Interviewer: The target is the cell division protein ZapC from Gammaproteobacteria, possibly just one domain of it, and the starting design is a 64-residue minibinder.

Target: MGHPVLIKPSRDWQWNFCQDKNRLTLDMGSEMLFVSAFKKNELVNDAFMTQGFSIDHTEDFYLFVEKIEQQLEIPSDFIYQIALNALTAKAFYKPLMPKSWFFSIAAGVSSAQPGKVVHLQSAHETRHYVIVESNSSASTLLLIEREHQLDERKVLNQFDLIRVMNDRLMPIKIQQLAKESAA

Starting design: NEELRYELGDLIMDLAFALGLSEVYAERMASDFMKKAKSMNGEEMIKLAIEVMEKVVEEARRQQ

This is the structural model for those sequences.
Amino acid sequence: MGHPVLIKPSRDWQWNFCQDKNRLTLDMGSEMLFVSAFKKNELVNDAFMTQGFSIDHTEDFYLFVEKIEQQLEIPSDFIYQIALNALTAKAFYKPLMPKSWFFSIAAGVSSAQPGKVVHLQSAHETRHYVIVESNSSASTLLLIEREHQLDERKVLNQFDLIRVMNDRLMPIKIQQLAKESAA
Amino acid sequence: NEELRYELGDLIMDLAFALGLSEVYAERMASDFMKKAKSMNGEEMIKLAIEVMEKVVEEARRQQ
Repeated sequence: MGHPVLIKPSRDWQWNFCQDKNRLTLDMGSEMLFVSAFKKNELVNDAFMTQGFSIDHTEDFYLFVEKIEQQLEIPSDFIYQIALNALTAKAFYKPLMPKSWFFSIAAGVSSAQPGKVVHLQSAHETRHYVIVESNSSASTLLLIEREHQLDERKVLNQFDLIRVMNDRLMPIKIQQLAKESAA
Repeated sequence: NEELRYELGDLIMDLAFALGLSEVYAERMASDFMKKAKSMNGEEMIKLAIEVMEKVVEEARRQQ
């Protein structure tokens, strides 16, 4: 007897930094706890204060969920994990500098914006990322897949962040990302 | 030496950013270093990194 559970943000949701897990967490009520991928040394000081789920966090949640659903055919619970990690990173992750030298230069994408799914190609392999934040020159990206070997010694793990210049971004299929999962 | 190369590249990037230079400039300087340093030993890498950081400081002074 399982029903799809729509996760709807609430002002009662509460950010807490969990010392035991060394992770920023989100208490979503009803015995639902989100544990982000992010450790103490990756987060800005504001992340360590218990605080509510803001209207900006809510807007970001819907943006990421909607955009990811349109681009990837994956289970809903995985979409929520990606979206929650993406908005957590946007709100609380320390500023990153670009480290584009790991990745092949590409033509870029027509519109680098939060929620867009892209590829990055290292010398070893190509993997999927979600854009968390972007400006005209560079984007901060969240790794969706289990890992990405960047070079001989550097490996990114699922939900790690990296910032790169926009000329490293590769489209995943077509420019119409809103219609990826044709029903 | 790969660890040193990464640390020096990160240092160049951090310096440029701390001095208020653009992401485009900072990434260009760090990427150019990372490419050139790939075939260098530690002494050569450090010497190159110092030269690059001097250029970064000079550019920051020119823009301010």

How does the binder sit?

Designer: It presents two helices to the target. On helix 1, binder Y6 rests against target F102 and D151 and hydrogen bonds to the latter, while D10 forms a salt bridge with target K99. Binder M13 lies across target M97, P98 and W101, and F17 also meets M97.

On helix 2, binder E23 touches target P98, hydrogen bonds to N135 and pairs with R163. Binder E27 lies against target P98, S100 and M165, with a hydrogen bond to S100 and a salt bridge to R168. Binder A30 and M34 both contact target W101.

These structures are computed rather than measured, and each change in binding reflects how a structure prediction model rates that variant's interface. Each variant is compared with its parent, the best design up to that point.

Interviewer: What does E3W do, in the loop at the binder's N-terminus?

Designer: It performs about as well as the parent in silico. The glutamate only grazes target R153, whereas the tryptophan settles against it. Aromatic rings often pair well with arginine, but this contact at the edge of the site seems to add little, so the parent stays.

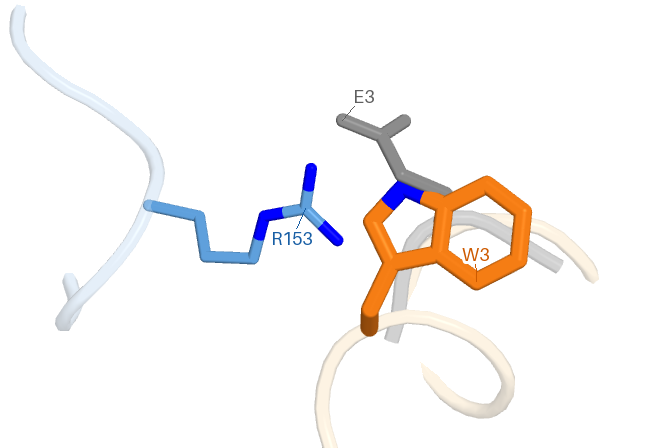
Binder mutation E3W beside target R153, with the old side chain in gray, the new one in orange and the target in blue. In every panel, a dashed line is a polar contact in that particular model; a bond that most other predictions lack is treated as absent in the text.

Interviewer: How about D10E in helix 1 together with A30G in helix 2?

Designer: The pair is predicted to leave the complex's stability about unchanged. Binder E10 still touches target K99, but without the salt bridge. Removing the methyl group at position 30 leaves the binder only brushing target W101 there. Both contacts look dispensable in this combination, and neither mutation is kept.

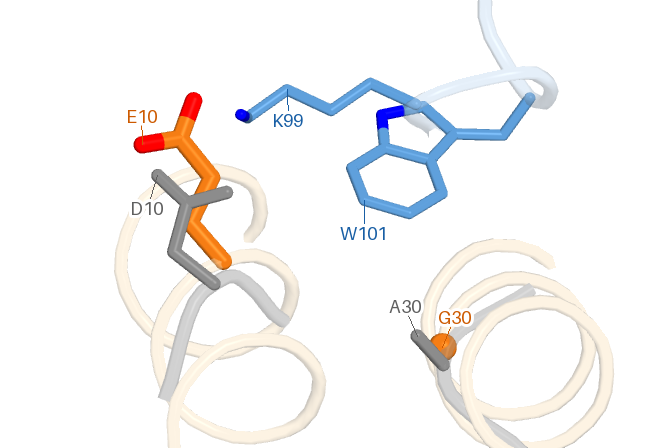
Binder mutations D10E and A30G with target K99 and W101.

Interviewer: And Y6F with E23M?

Designer: That variant underperforms badly in silico, and the model cannot place it on the target with confidence. Phenylalanine lacks the hydroxyl that tyrosine can offer target D151. Methionine lacks the carboxylate that binder E23 uses with target N135 and R163. Losing polar anchors on both helices is a plausible cause, though I cannot divide the blame between them.

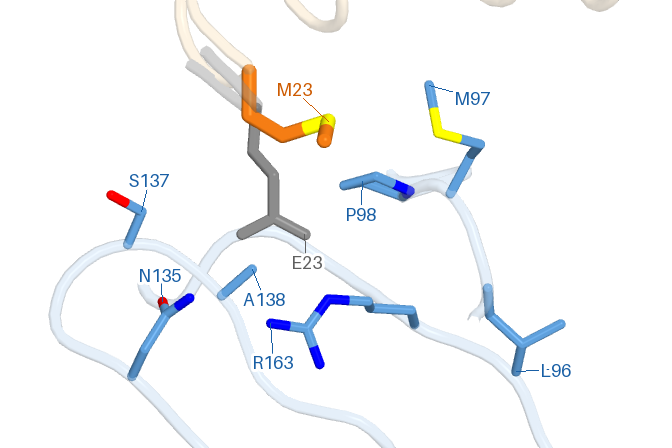
Binder mutation E23M amid target residues including P98, N135 and R163.

Interviewer: What happens with E2R in the N-terminal loop and S31P in helix 2?

Designer: Together they are predicted to destabilize the complex severely, and no reliable binding arrangement emerges. In the parent, binder E2 just skims target R153 and S31 just skims W101, so little direct contact is at stake. Arginine could repel R153, and proline in mid-helix could distort the backbone by removing an amide hydrogen. Either or both may be responsible.

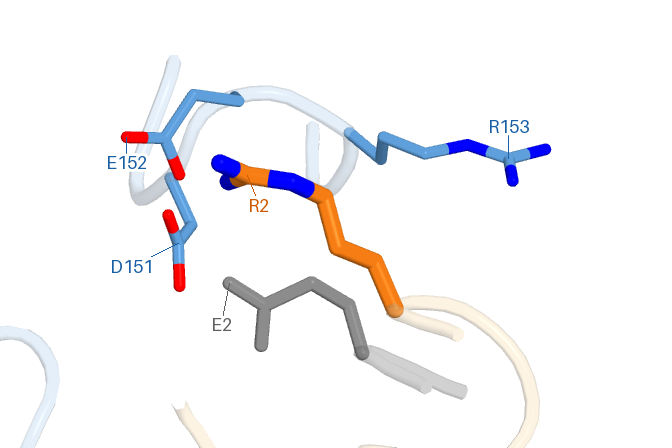
Binder mutation E2R near target D151, E152 and R153.

Interviewer: What about E27G on its own, in helix 2?

Designer: It underperforms by a wide margin in silico, leaving the binder's placement uncertain. Glycine has no side chain to lie against target P98 and M165, hydrogen bond to S100 or pair with R168. It also makes a helix more flexible. With only one mutation involved, this marks position 27 as important.

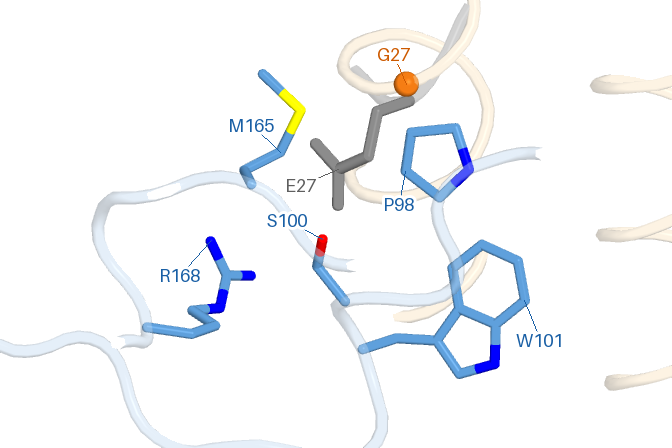
Binder mutation E27G with target P98, S100, W101, M165 and R168.

Interviewer: How does E27D fare when combined with V56L in helix 3?

Designer: This variant outperforms the parent in silico. Aspartate keeps the negative charge on a side chain one carbon shorter. It gives up the salt bridge to target R168, but stays against P98 and M165, retains the hydrogen bond to S100 and adds another to that residue's backbone.

Binder position 56 has no consistent contact with the target as either valine or leucine. That makes the aspartate the likelier contributor, although this pair alone cannot show it. Both mutations go into the new parent.

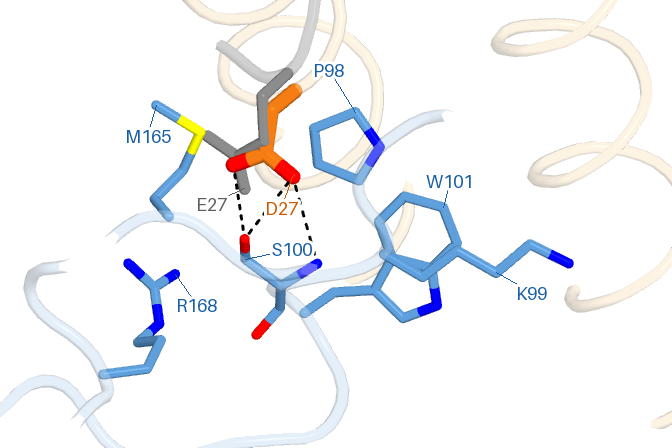
Binder mutation E27D among target residues including P98, S100, M165 and R168.

Interviewer: What comes of V24T, also in helix 2?

Designer: It is essentially neutral in silico. Threonine has nearly the same branched shape as valine, with a hydroxyl replacing one methyl, and both lean against target M165. The spot apparently tolerates some polarity at this size. The parent keeps its valine.

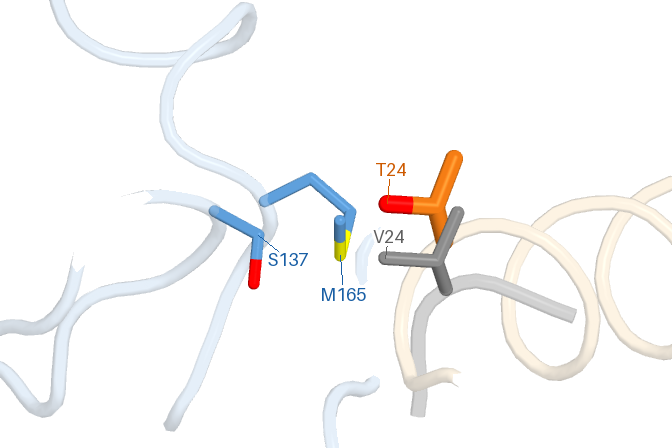
Binder mutation V24T next to target S137 and M165.

Interviewer: And S31R, further along that helix?

Designer: The arginine is predicted to destabilize the complex. In this parent, binder S31 sits against target W101, but R31 instead brings a positive charge close to target R168. Binder D27 also loses its contact with P98 and both hydrogen bonds to S100. Binder Y6 picks up a contact with W101, which does not seem to compensate. I infer that repulsion and extra bulk disturb the neighboring anchor, and the serine stays.

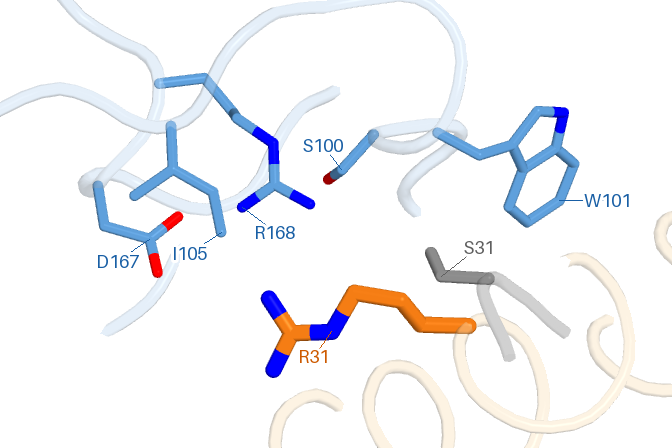
Binder mutation S31R with nearby target residues including S100, W101 and R168.

Interviewer: How does M13F do in helix 1?

Designer: It underperforms the parent heavily in silico. Methionine reaches target M97, P98 and W101 at once, while phenylalanine keeps the first two and loses the tryptophan. Both side chains are hydrophobic, so shape is the likely issue. A flexible chain can follow this surface in a way that a rigid ring apparently cannot.

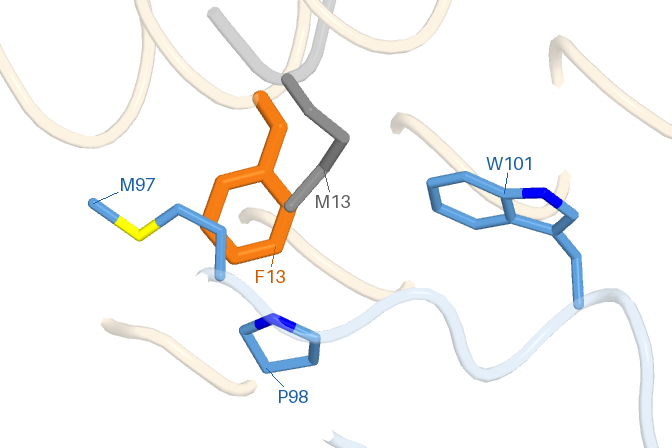
Binder mutation M13F against target M97, P98 and W101.

Interviewer: What about two tyrosines, D10Y and E23Y?

Designer: The prediction is that they destabilize the complex. Binder Y10 lies against target K99 and W101 but forms no salt bridge. Binder Y23 touches target P98, S137 and M165, giving up the bonds to N135 and R163.

Other contacts shift too. Binder M13 loses target M97, and D27 loses P98 and its hydrogen bond to the S100 backbone. New salt bridges join binder R5 to target D151 and binder D27 to target R168, while binder E2 comes unfavorably close to D151. The rings may be nudging the binder out of its fit, though neither can be singled out, and both are dropped.

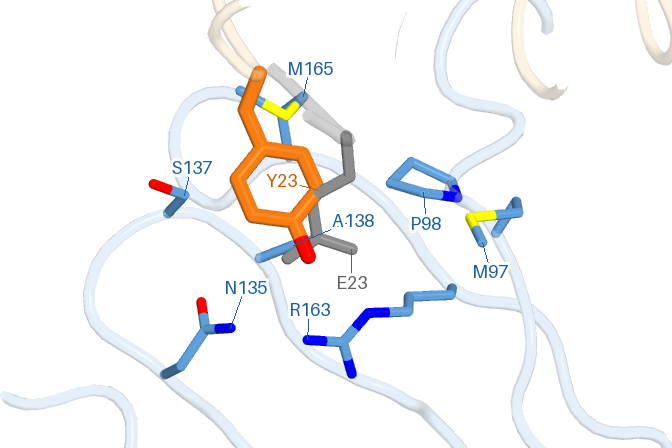
Binder mutation E23Y surrounded by target residues including P98, N135, S137, R163 and M165.

Interviewer: Where does M34L, in helix 2, come out?

Designer: It underperforms in silico, so methionine remains. Both side chains contact target W101, which means the contacts alone do not explain the drop. Perhaps the shorter, branched leucine fits less closely against the tryptophan ring.

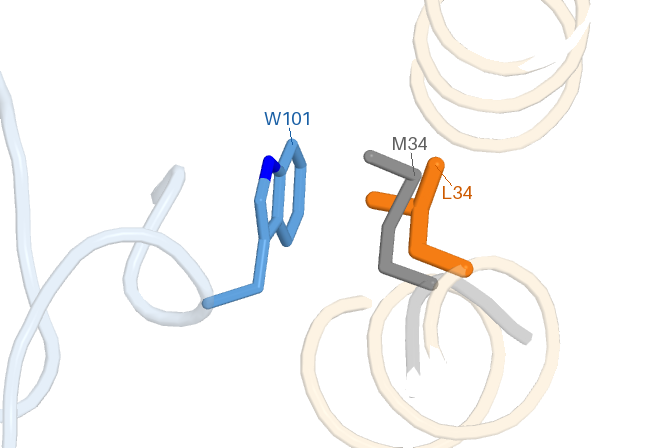
Binder mutation M34L beside target W101.

Interviewer: And F17E, in helix 1?

Designer: That mutation is predicted to stabilize the complex, and it joins the parent. Glutamate lies against target M97 just as phenylalanine does, with no new salt bridge or hydrogen bond to account for the gain. One possibility is that its methylene groups supply enough contact while its charged tip suits the surrounding water. The prediction does show that an aromatic ring is unnecessary here.

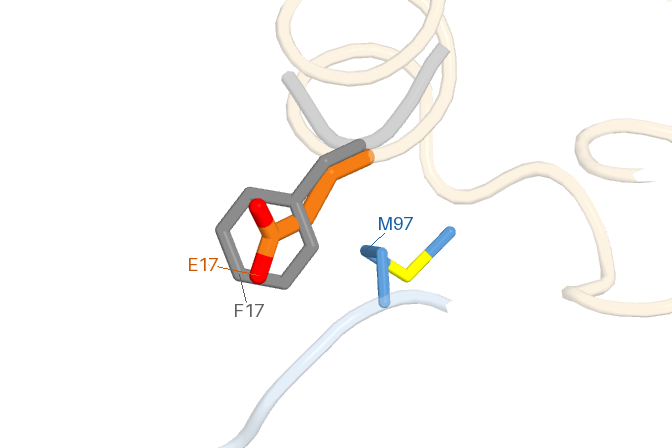
Binder mutation F17E beside target M97.

Interviewer: What does D10E do by itself on this parent?

Designer: It makes no appreciable difference in silico. This time the glutamate preserves the salt bridge with target K99. Lysine is long and flexible, so it can probably meet either length of acid. The aspartate is retained.

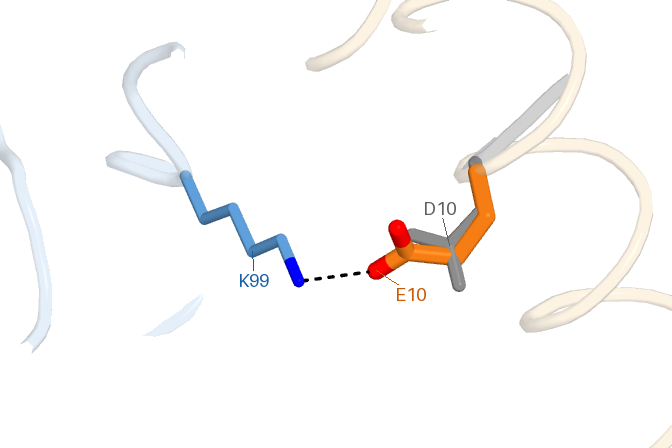
Binder mutation D10E with target K99.

Interviewer: Suppose position 27 goes back to glutamate, with D27E?

Designer: The reversal underperforms in silico. Glutamate still touches target P98 and M165, and it rests against and hydrogen bonds to S100, but the bond to the S100 backbone is gone. Because binder L56 is present in both designs, this comparison isolates a preference for aspartate at position 27. The shorter side chain may simply fit better, and it stays.

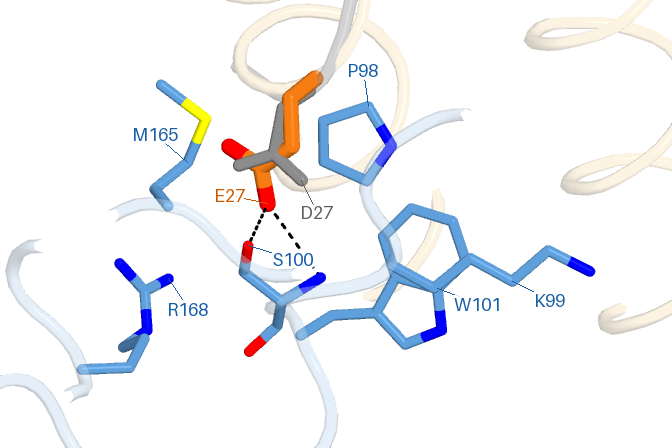
Binder mutation D27E near target residues including P98, S100 and M165.

Interviewer: What is the result of G9P, within helix 1?

Designer: The proline variant outperforms its parent in silico. Glycine makes no lasting contact with the target, whereas the proline ring sits against target W101. Binder D27 also settles against S100. In exchange, binder Y6 loses its contact with target F102 and its hydrogen bond to D151, and binder S31 no longer rests on W101.

Proline often disrupts helices, but it also pairs well with aromatic rings, and here that benefit may outweigh the cost. P9 is carried forward.

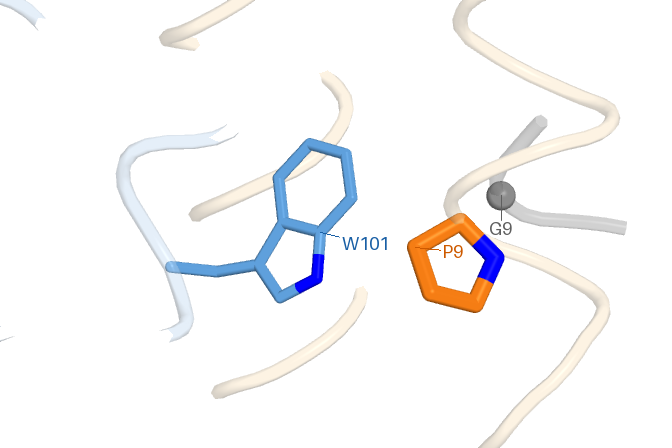
Binder mutation G9P next to target W101.

Interviewer: With that proline in place, how does D27E behave?

Designer: It is predicted to destabilize the complex sharply. Yet glutamate keeps the contacts with target P98, S100 and M165, including both hydrogen bonds to S100, and binder E23 even gains a hydrogen bond to target S137. The contacts do not explain this result, and a missing backbone bond cannot be the whole reason aspartate is preferred. The longer chain might be strained in this space, but that is a guess. D27 remains.

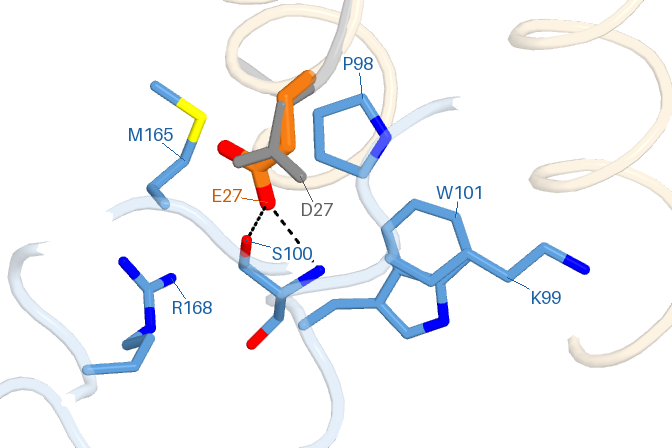
Binder mutation D27E with target P98, K99, S100, W101, M165 and R168.

Interviewer: And D10N, in helix 1?

Designer: It comes out level with the parent in silico. The neutral amide replaces the salt bridge to target K99 with a hydrogen bond. Binder Y6 loses contact with target D151, and binder V24 with target M165, at no evident net cost. Position 10 does not seem to need a charge, and the parent is unchanged.

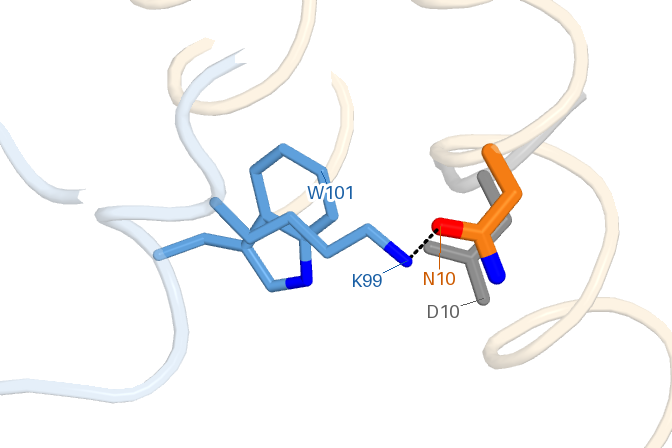
Binder mutation D10N beside target K99 and W101.

Interviewer: Which design is best overall?

Designer: The one carrying G9P, F17E, E27D and V56L. It far outperforms the starting design in silico, and its interface is predicted with confidence. At the edge of the site, binder E3 now forms a salt bridge with target R153, and Y6 lies along target D151, E152 and R153.

Final design: NEELRYELPDLIMDLAEALGLSEVYADRMASDFMKKAKSMNGEEMIKLAIEVMEKLVEEARRQQ

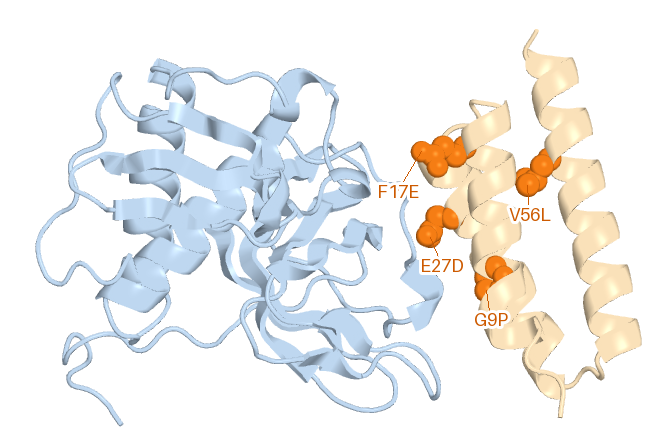
The whole final complex, with the target in pale blue, the binder in pale orange and the side chains that differ from the start as orange spheres.

Interviewer: So what does this target want from a binder?

Designer: The predictions favor a close fit around the target's stretch from M97 to W101. Target W101 is met by binder P9, M13, A30 and M34, with methionine preferred over phenylalanine at 13 and over leucine at 34. At binder position 27 they favor a short acid, aspartate, hydrogen bonding to target S100. They also support keeping E23 against target N135 and R163, although it changes only alongside other mutations.

Glutamate is favored over phenylalanine at binder position 17. Position 10 accepts aspartate, glutamate or asparagine facing target K99, and position 24 accepts valine or threonine against target M165.

The choices to avoid, by these predictions, are glycine or glutamate at 27, a rigid phenyl ring at 13, and arginine at 31, where its charge approaches target R168.